# Side-chain swaps in a minibinder for a DUF2200 protein

Our target is a DUF2200 domain-containing protein from Exiguobacterium.

Here is the target sequence: MSYEKVFQMPMQQLYQVYRQKVERKQRTQDELDDVLFWLTGHTQSTLEQAIQTQTVAAFFEHAPDLNERRFLVTGVICGIRVENLTDPHIRNIRILDKLVDELAKGKSLAKILR

And here is the starting minibinder: NDPYISLDELEARLNVYIGQLKELYDSPEDDDEKYNRVFREMFEDMLIAARQHGLDRVEAVFKKVVASYDLSADLIPLLILALAHVEDLYKQQ

This is the structural model for those sequences.
Amino acid sequence: MSYEKVFQMPMQQLYQVYRQKVERKQRTQDELDDVLFWLTGHTQSTLEQAIQTQTVAAFFEHAPDLNERRFLVTGVICGIRVENLTDPHIRNIRILDKLVDELAKGKSLAKILR
Amino acid sequence: NDPYISLDELEARLNVYIGQLKELYDSPEDDDEKYNRVFREMFEDMLIAARQHGLDRVEAVFKKVVASYDLSADLIPLLILALAHVEDLYKQQ
């Protein structure tokens, strides 16, 4: 399996995985959406349409305003230090993974959204 | 120098790693240090084996082991991303 196949995955599939992860830890879909609004510049309606129709690659490529502050996201997710990733497309996915992980671990939105 | 890891031994080690990740992922107890260490050890062994046997054979073994487990739906994409990371590291060599 290559990252190319990950980028071709439906964003709806990844979103449902993230939703299940945070809801299992008593966080809400609304909080997950707040992370995605911060990261991508979407509104509720544009986020819903993007998730339903786009691949993971297209979701990042067509984000209305991909947040430059996302590069303040550091730390380890699944054994990988996010800030050490050099491929910008791979780093974007791992930044989102890290934000979702922080939400699942009970970190406040004020601290998650840099 | 890396130790030799046969594909049979890799399969055995991957069964240990993926079993551990399943238990840690399903646990209410949050042990990030151990969880991240298991991923790193798994990456290291897979890279060593990929250099010795080729990435395609390691990927086939990994997929075989993952398919043998009844994993939660949200863990499977993380393991797919883990395999993608090993491939990226391998190609950087």

Every structure and binding outcome we discuss is a computed prediction rather than a measurement.

## H85R

We begin on the binder's fourth helix, where His85 rests against the target's Tyr3 and Ile80. This candidate puts arginine there. The swap is predicted to be severely damaging, and no reliable bound arrangement emerges. A long, charged side chain is probably a poor substitute for a compact ring between aromatic and aliphatic neighbours. The starting sequence remains our working design.

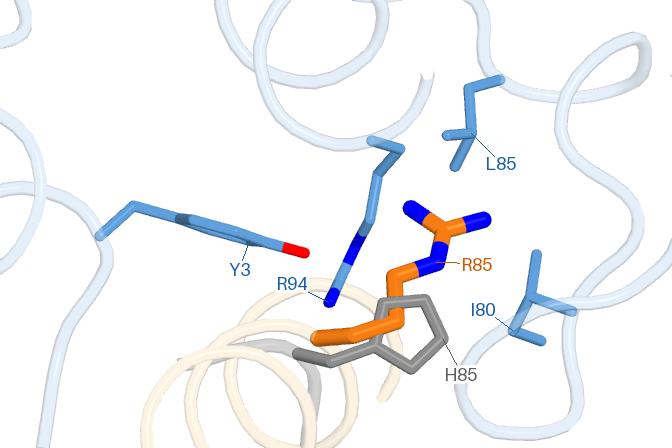
H85R, with the old side chain in gray, the new one in orange, and the target's Tyr3, Ile80, Leu85 and Arg94 in blue. Throughout, dashed lines are the polar contacts of just the one model drawn; a bond that most other predictions lack is treated as absent in the text.

## N36R

On the binder's second helix, Asn36 touches the target's Val76 and Gly79 and hydrogen-bonds to the backbone of Cys78 and Gly79. What happens with arginine here? It is predicted to diminish binding sharply, and the binder cannot be placed with confidence. The short amide likely meets this loop's backbone at a distance that arginine overshoots. We keep asparagine.

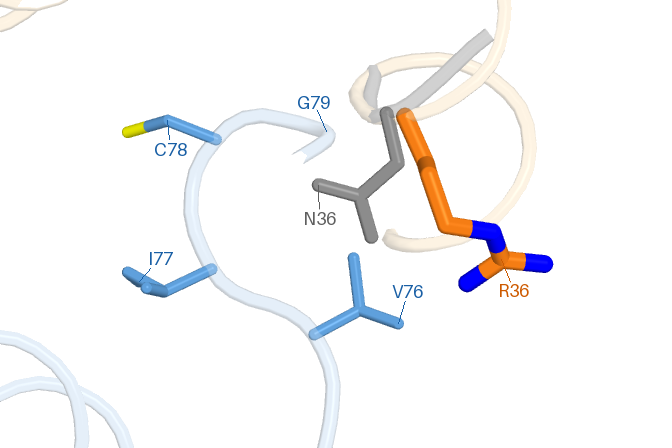
N36R laid onto the earlier design's pose, beside the target's Val76, Ile77, Cys78 and Gly79.

## H85Q

Back at the binder's His85, against the target's Tyr3 and Ile80, the next candidate uses glutamine. This is predicted to be damaging, though less so than arginine, and the binding geometry is again uncertain. Glutamine offers hydrogen bonds without a charge, so the loss suggests that histidine's flat ring matters too. His85 stays.

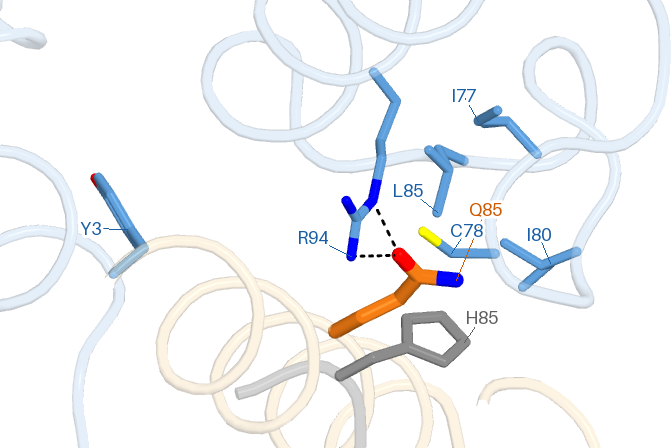
H85Q among target residues including Tyr3, Ile80 and Arg94.

## Y35M

Tyr35, on the binder's second helix, only grazes the target's Cys78. Swapping it for methionine is predicted to be tolerated, with no real gain. Methionine finds no lasting partner. Elsewhere, the binder's Pro28 backbone hydrogen-bonds to target Lys25 and its Leu81 meets target Ile93, while its Asp32 nears the like-charged target Asp101 and its Asp74 loses a salt bridge to target Arg24. The tyrosine ring seems to contribute little, and the working design is unchanged.

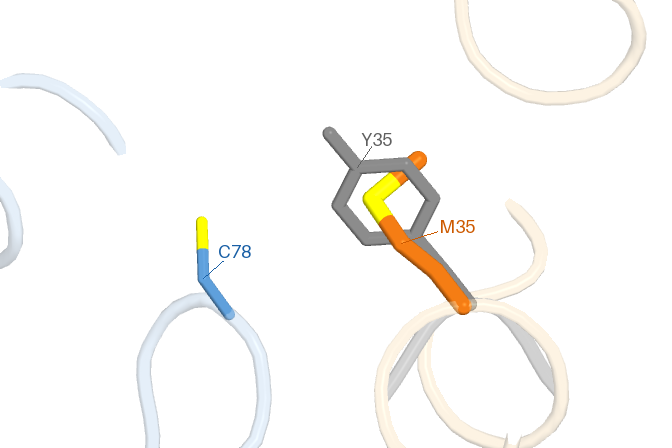
Y35M next to the target's Cys78.

## D74K

Now consider Asp74 on the binder's fourth helix, which lies against the target's Val17 and forms that salt bridge with Arg24. Lysine reverses its charge. The swap is predicted to diminish binding, leaving no dependable model of the complex. A plausible cause is repulsion from the target's positive Lys21 and Arg24. We stay with aspartate.

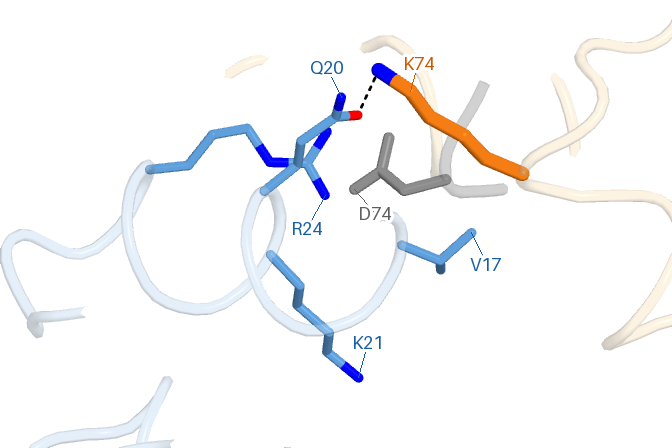
D74K with the target's Val17, Gln20, Lys21 and Arg24.

## P77L

A turn along the same binder helix, Pro77 contacts the target's Val17, and here it becomes leucine. This candidate is predicted to boost binding greatly. Leu77 keeps Val17 and reaches the target's Leu14 and Tyr18, while the binder's Asp74 settles against target Lys21. The larger nonpolar side chain probably fills a hydrophobic patch that proline leaves partly open, and it may suit the helix better as well. P77L enters the working design.

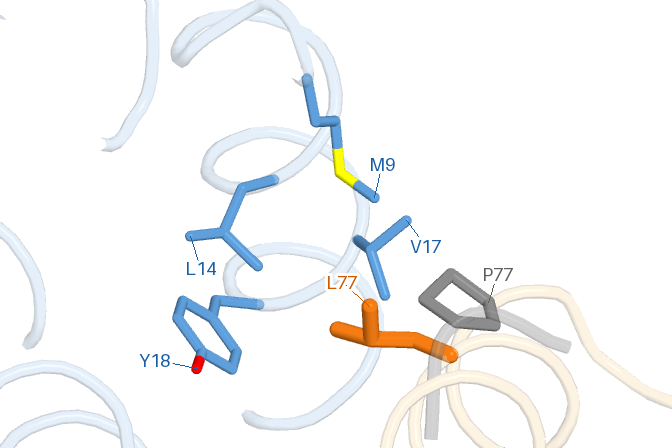
P77L with the target's Met9, Leu14, Val17 and Tyr18.

## I48T

Ile48, on the binder's second helix, has no consistent contact with the target. Changing it to the smaller, more polar threonine is predicted to be neutral. Threonine makes no steady contact either, so the position presumably lies too far from the interface to matter. The swap is not carried forward.

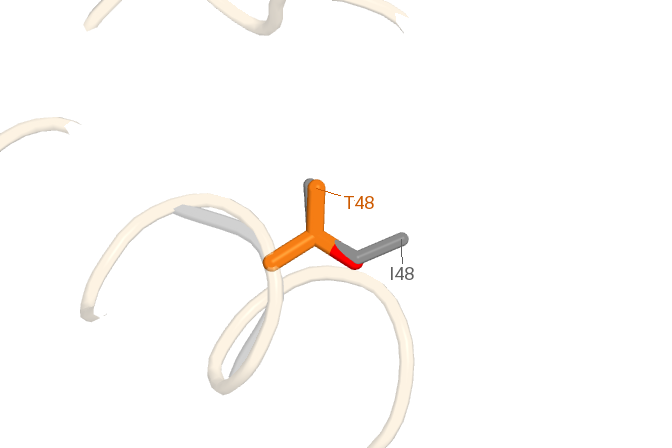
I48T, with no target residue close enough to be drawn.

## Y35E

We return to the binder's Tyr35, which has no stable partner in the working design, and this time it becomes glutamate. The swap is predicted to be advantageous. Glu35 forms a salt bridge with the target's Lys105, and the backbone of binder Pro28 gains a hydrogen bond to target Lys25. Notice that Glu35 also sits near the target's negative Asp101. Attraction to the lysine, which neither tyrosine nor methionine offers through charge, apparently outweighs that cost. We carry Y35E forward.

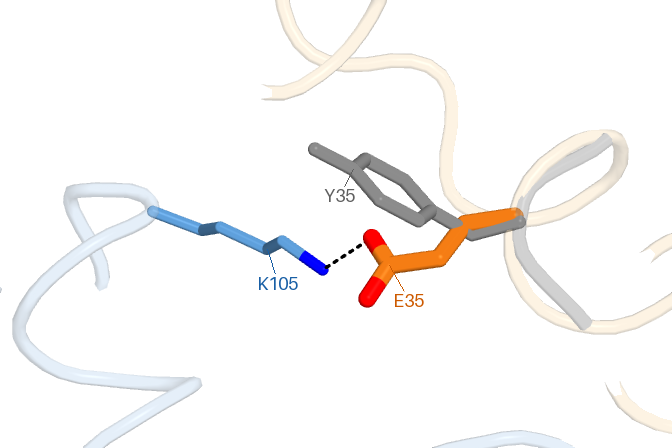
Y35E beside the target's Lys105.

## D30N and F39L

This candidate pairs two swaps. Asp30, in a binder loop, makes a salt bridge with target Lys25 and leans on Lys105; it becomes asparagine. Phe39, on the binder's second helix, touches target Cys78; it becomes leucine. Together they are predicted to leave binding about the same.

Asn30 hydrogen-bonds to Lys25 and still meets Lys105, and Leu39 retains Cys78. The binder's Phe43 adds contact with target Cys78 and Gly79, but its Asn36 loses the hydrogen bond to the Cys78 backbone. These shifts may cancel, though we cannot separate the swaps. Neither is kept.

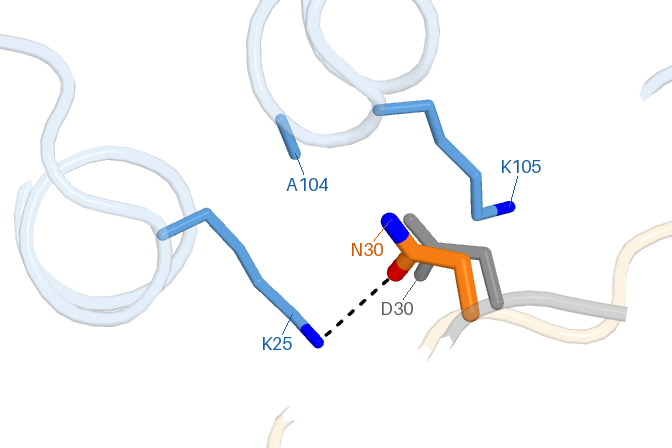
D30N with the target's Lys25, Ala104 and Lys105.

## D88Y

Near the end of the binder's fourth helix, Asp88 sits against the target's Tyr3. Tyrosine in its place is predicted to boost binding. Tyr88 holds on to Tyr3 and extends to the target's Ile90. A broad aromatic ring likely covers these largely nonpolar side chains better than a small carboxylate can. The working design takes on D88Y.

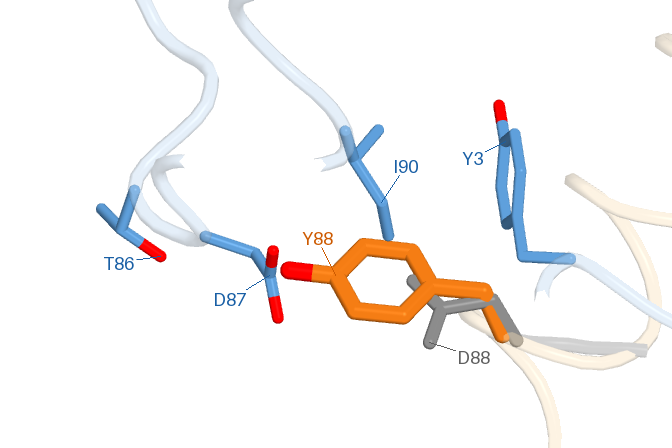
D88Y with the target's Tyr3, Thr86, Asp87 and Ile90.

## F43M and L78A

Phe43, on the binder's second helix, contacts target Ile80, and Leu78, on its fourth, contacts target Cys78. They become methionine and alanine, respectively. The combination is predicted to be advantageous. Met43 lies against the target's Gly79 as well as Ile80, while Ala78 only brushes Cys78. Perhaps a flexible side chain and a smaller one give this target loop more room to settle, but we cannot credit either alone. Both join the working design.

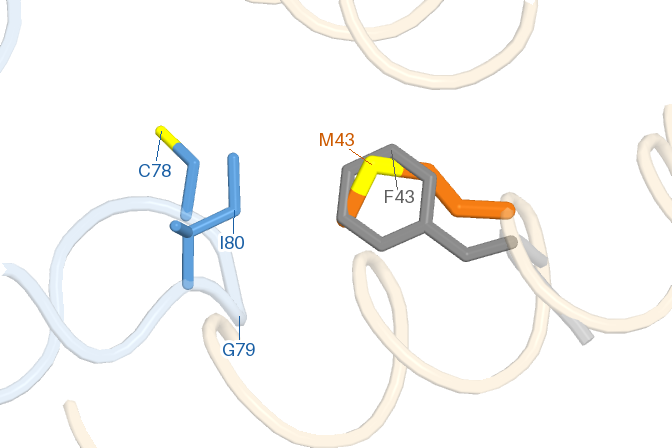
F43M beside the target's Cys78, Gly79 and Ile80.

## D74Y

The binder's Asp74 now rests on target Lys21 and pairs its charge with Arg24. Suppose it becomes tyrosine. That is predicted to be tolerated, without benefit. Tyr74 spreads across the target's Gln20, Lys21 and Arg24 and hydrogen-bonds to Arg24, as does the backbone of binder Ser27. The added contacts may simply make up for the lost salt bridge. Asp74 remains.

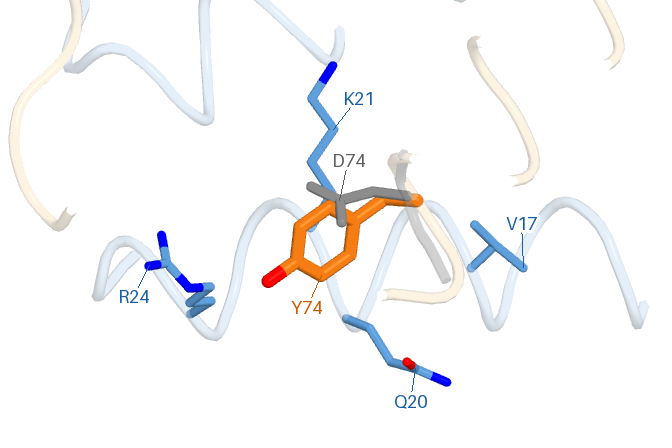
D74Y alongside the target's Val17, Gln20, Lys21 and Arg24.

## D30S

In the binder's loop, Asp30 still forms its salt bridge with target Lys25 and touches Lys105. With serine there, predicted binding is essentially unchanged. Ser30 keeps the Lys105 contact and gives up the bridge. As the asparagine candidate also suggests, this charge pair seems dispensable, possibly because water competes for it. We leave the working design alone.

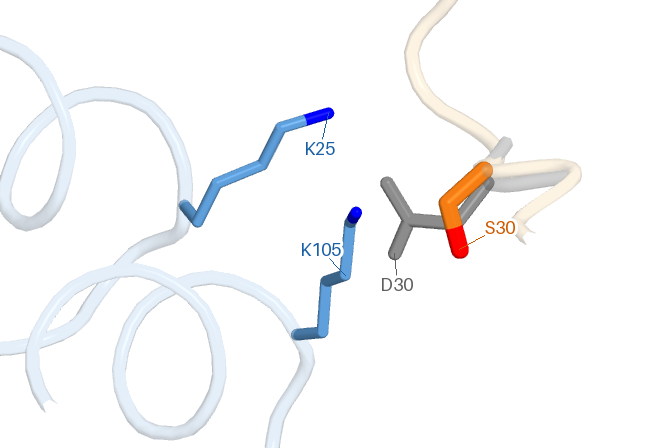
D30S with the target's Lys25 and Lys105.

## D74E

Next, the binder's Asp74, touching target Lys21 and bridged to Arg24, lengthens into glutamate. The swap is predicted to be neutral. Glu74 preserves both interactions and also lies along Arg24. The same charge is evidently doing much the same job, with little to gain from extra reach, so aspartate stays.

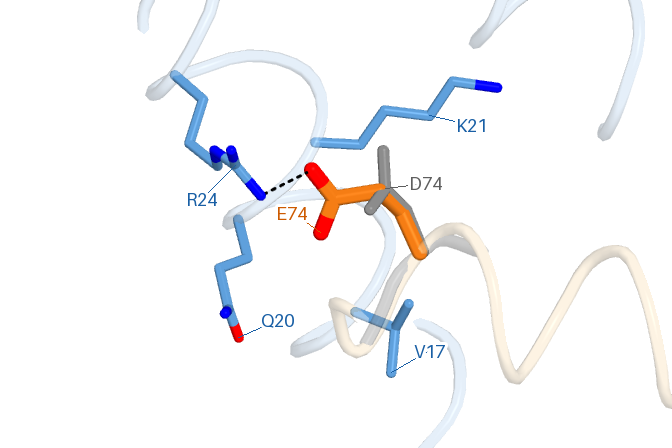
D74E near the target's Val17, Gln20, Lys21 and Arg24.

## I80L

The binder's own Ile80, on its fourth helix, sits against the target's Met1. Leucine here is predicted to make no appreciable difference. It meets the same methionine, which suggests that this nonpolar contact is indifferent to where the side chain branches. We retain isoleucine.

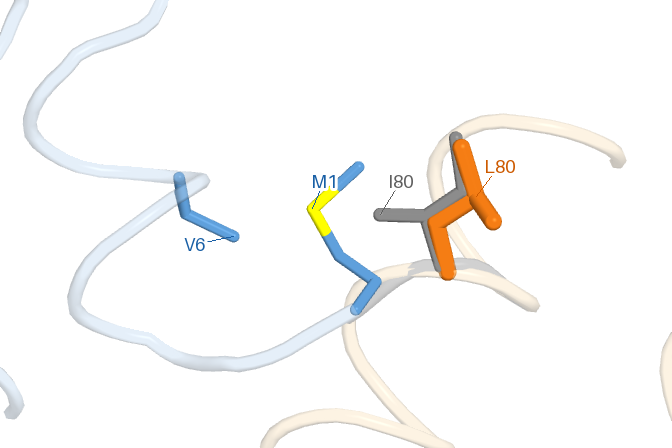
I80L with the target's Met1 and Val6.

## L77F

The binder's Leu77 nestles among the target's Leu14, Val17 and Tyr18. What about the bulkier phenylalanine? It is predicted to be tolerated, performing much like leucine. Phe77 keeps those partners and adds target Met9, and binder Leu81 gains side contact with target Arg94. However, binder Ala73 leaves Val17, and binder Ala84 loses its backbone hydrogen bond with target Met1. Leucine probably fills the patch adequately, so extra bulk just trades contacts. Leu77 stays.

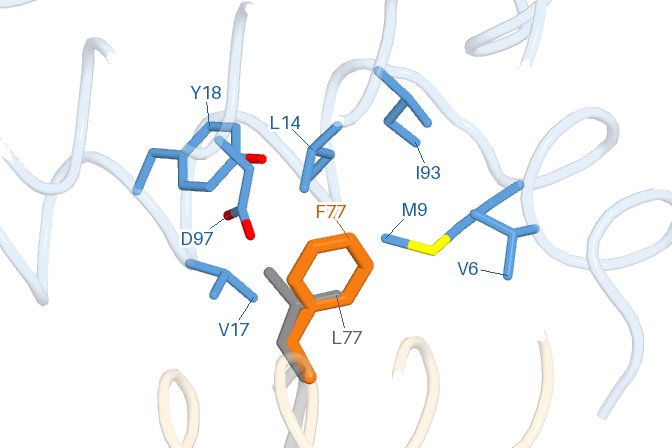
L77F among target residues including Met9, Leu14, Val17 and Tyr18.

## E87D

Glu87, on the binder's fourth helix, touches the target's Ser2. Shortening it to aspartate is predicted to leave binding where it is. Asp87 still reaches Ser2; the binder's Leu83 picks up target Met1, while its Ala84 loses the backbone hydrogen bond to that residue. Either length appears to serve, and we keep glutamate.

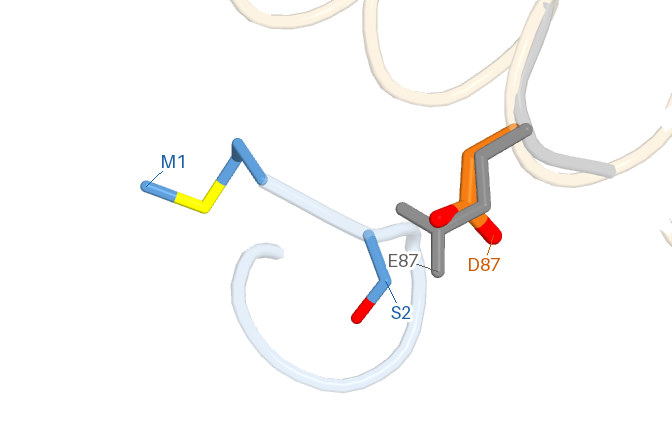
E87D beside the target's Met1 and Ser2.

## D74N

Here the binder's Asp74, with its contact to target Lys21 and salt bridge to Arg24, becomes the uncharged asparagine. The swap is predicted to be tolerated, with no clear change. Asn74 keeps only the Lys21 contact. Taken with lysine, tyrosine and glutamate, this suggests that avoiding a positive charge matters more here than making the bridge. The swap is not adopted.

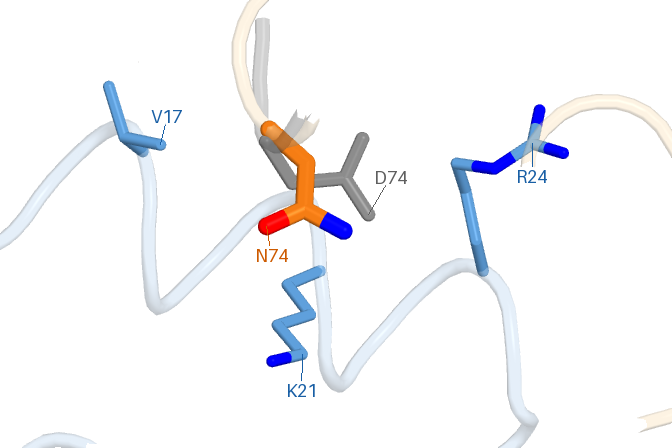
D74N with the target's Val17, Lys21 and Arg24.

## S72E

Ser72, in the loop before the binder's fourth helix, makes only glancing contact with the target's Arg24. Glutamate at this position is predicted to be neutral. Glu72 lies against Arg24 without forming a salt bridge, and binder Pro28 loses its backbone hydrogen bond to target Lys25. Merely placing opposite charges nearby seems insufficient. Serine remains.

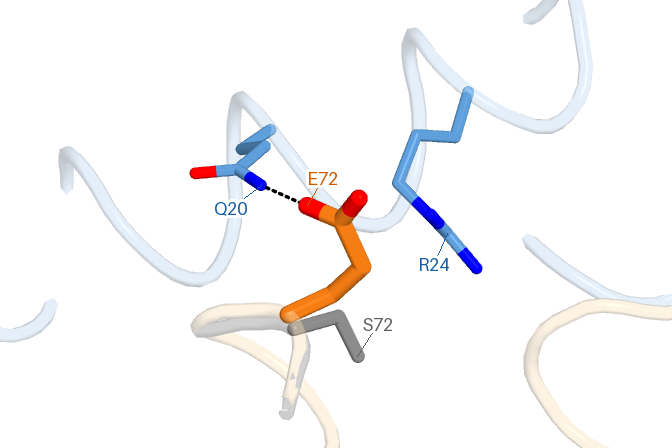
S72E near the target's Gln20 and Arg24.

## Y35E, F43M, P77L, L78A and D88Y together

The best design overall is the working design carrying these swaps, and it is predicted to bind far better than the start.

Here is its sequence: NDPYISLDELEARLNVYIGQLKELYDSPEDDDEKENRVFREMMEDMLIAARQHGLDRVEAVFKKVVASYDLSADLILALILALAHVEYLYKQQ

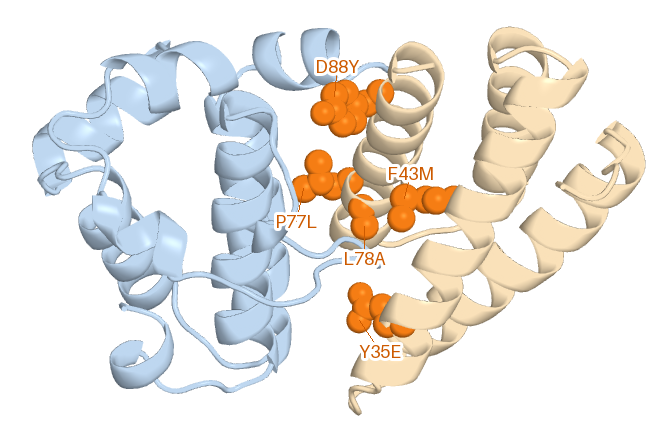
The whole final complex, with the target in pale blue, the binder in pale orange, and side chains that differ from the start as orange spheres.

So what does this target want from a binder? The predictions favor nonpolar coverage along the binder's fourth helix. Position 77 does best with a sizeable hydrophobic side chain, leucine or phenylalanine, against the target's Leu14, Val17 and Tyr18. Around the target's Tyr3, they favor rings: histidine at binder position 85, and tyrosine at 88, where it also reaches target Ile90.

On the binder's second helix, they favor a close fit to the target loop from Val76 to Ile80. Binder Asn36 supplies a short amide for that loop's backbone, and binder Met43 is favored in combination with Ala78 on the fourth helix. Glutamate at binder position 35 joins its neighbour Asp32 in pairing with the target's Lys105.

Binder positions 30, 39, 48, 72, 80 and 87 accept the alternatives tried without predicted gain, and 74 accepts the acidic and neutral ones. What the predictions advise against is arginine or glutamine in place of the binder's His85, arginine in place of its Asn36, and a positive charge at its position 74, facing the target's Lys21 and Arg24.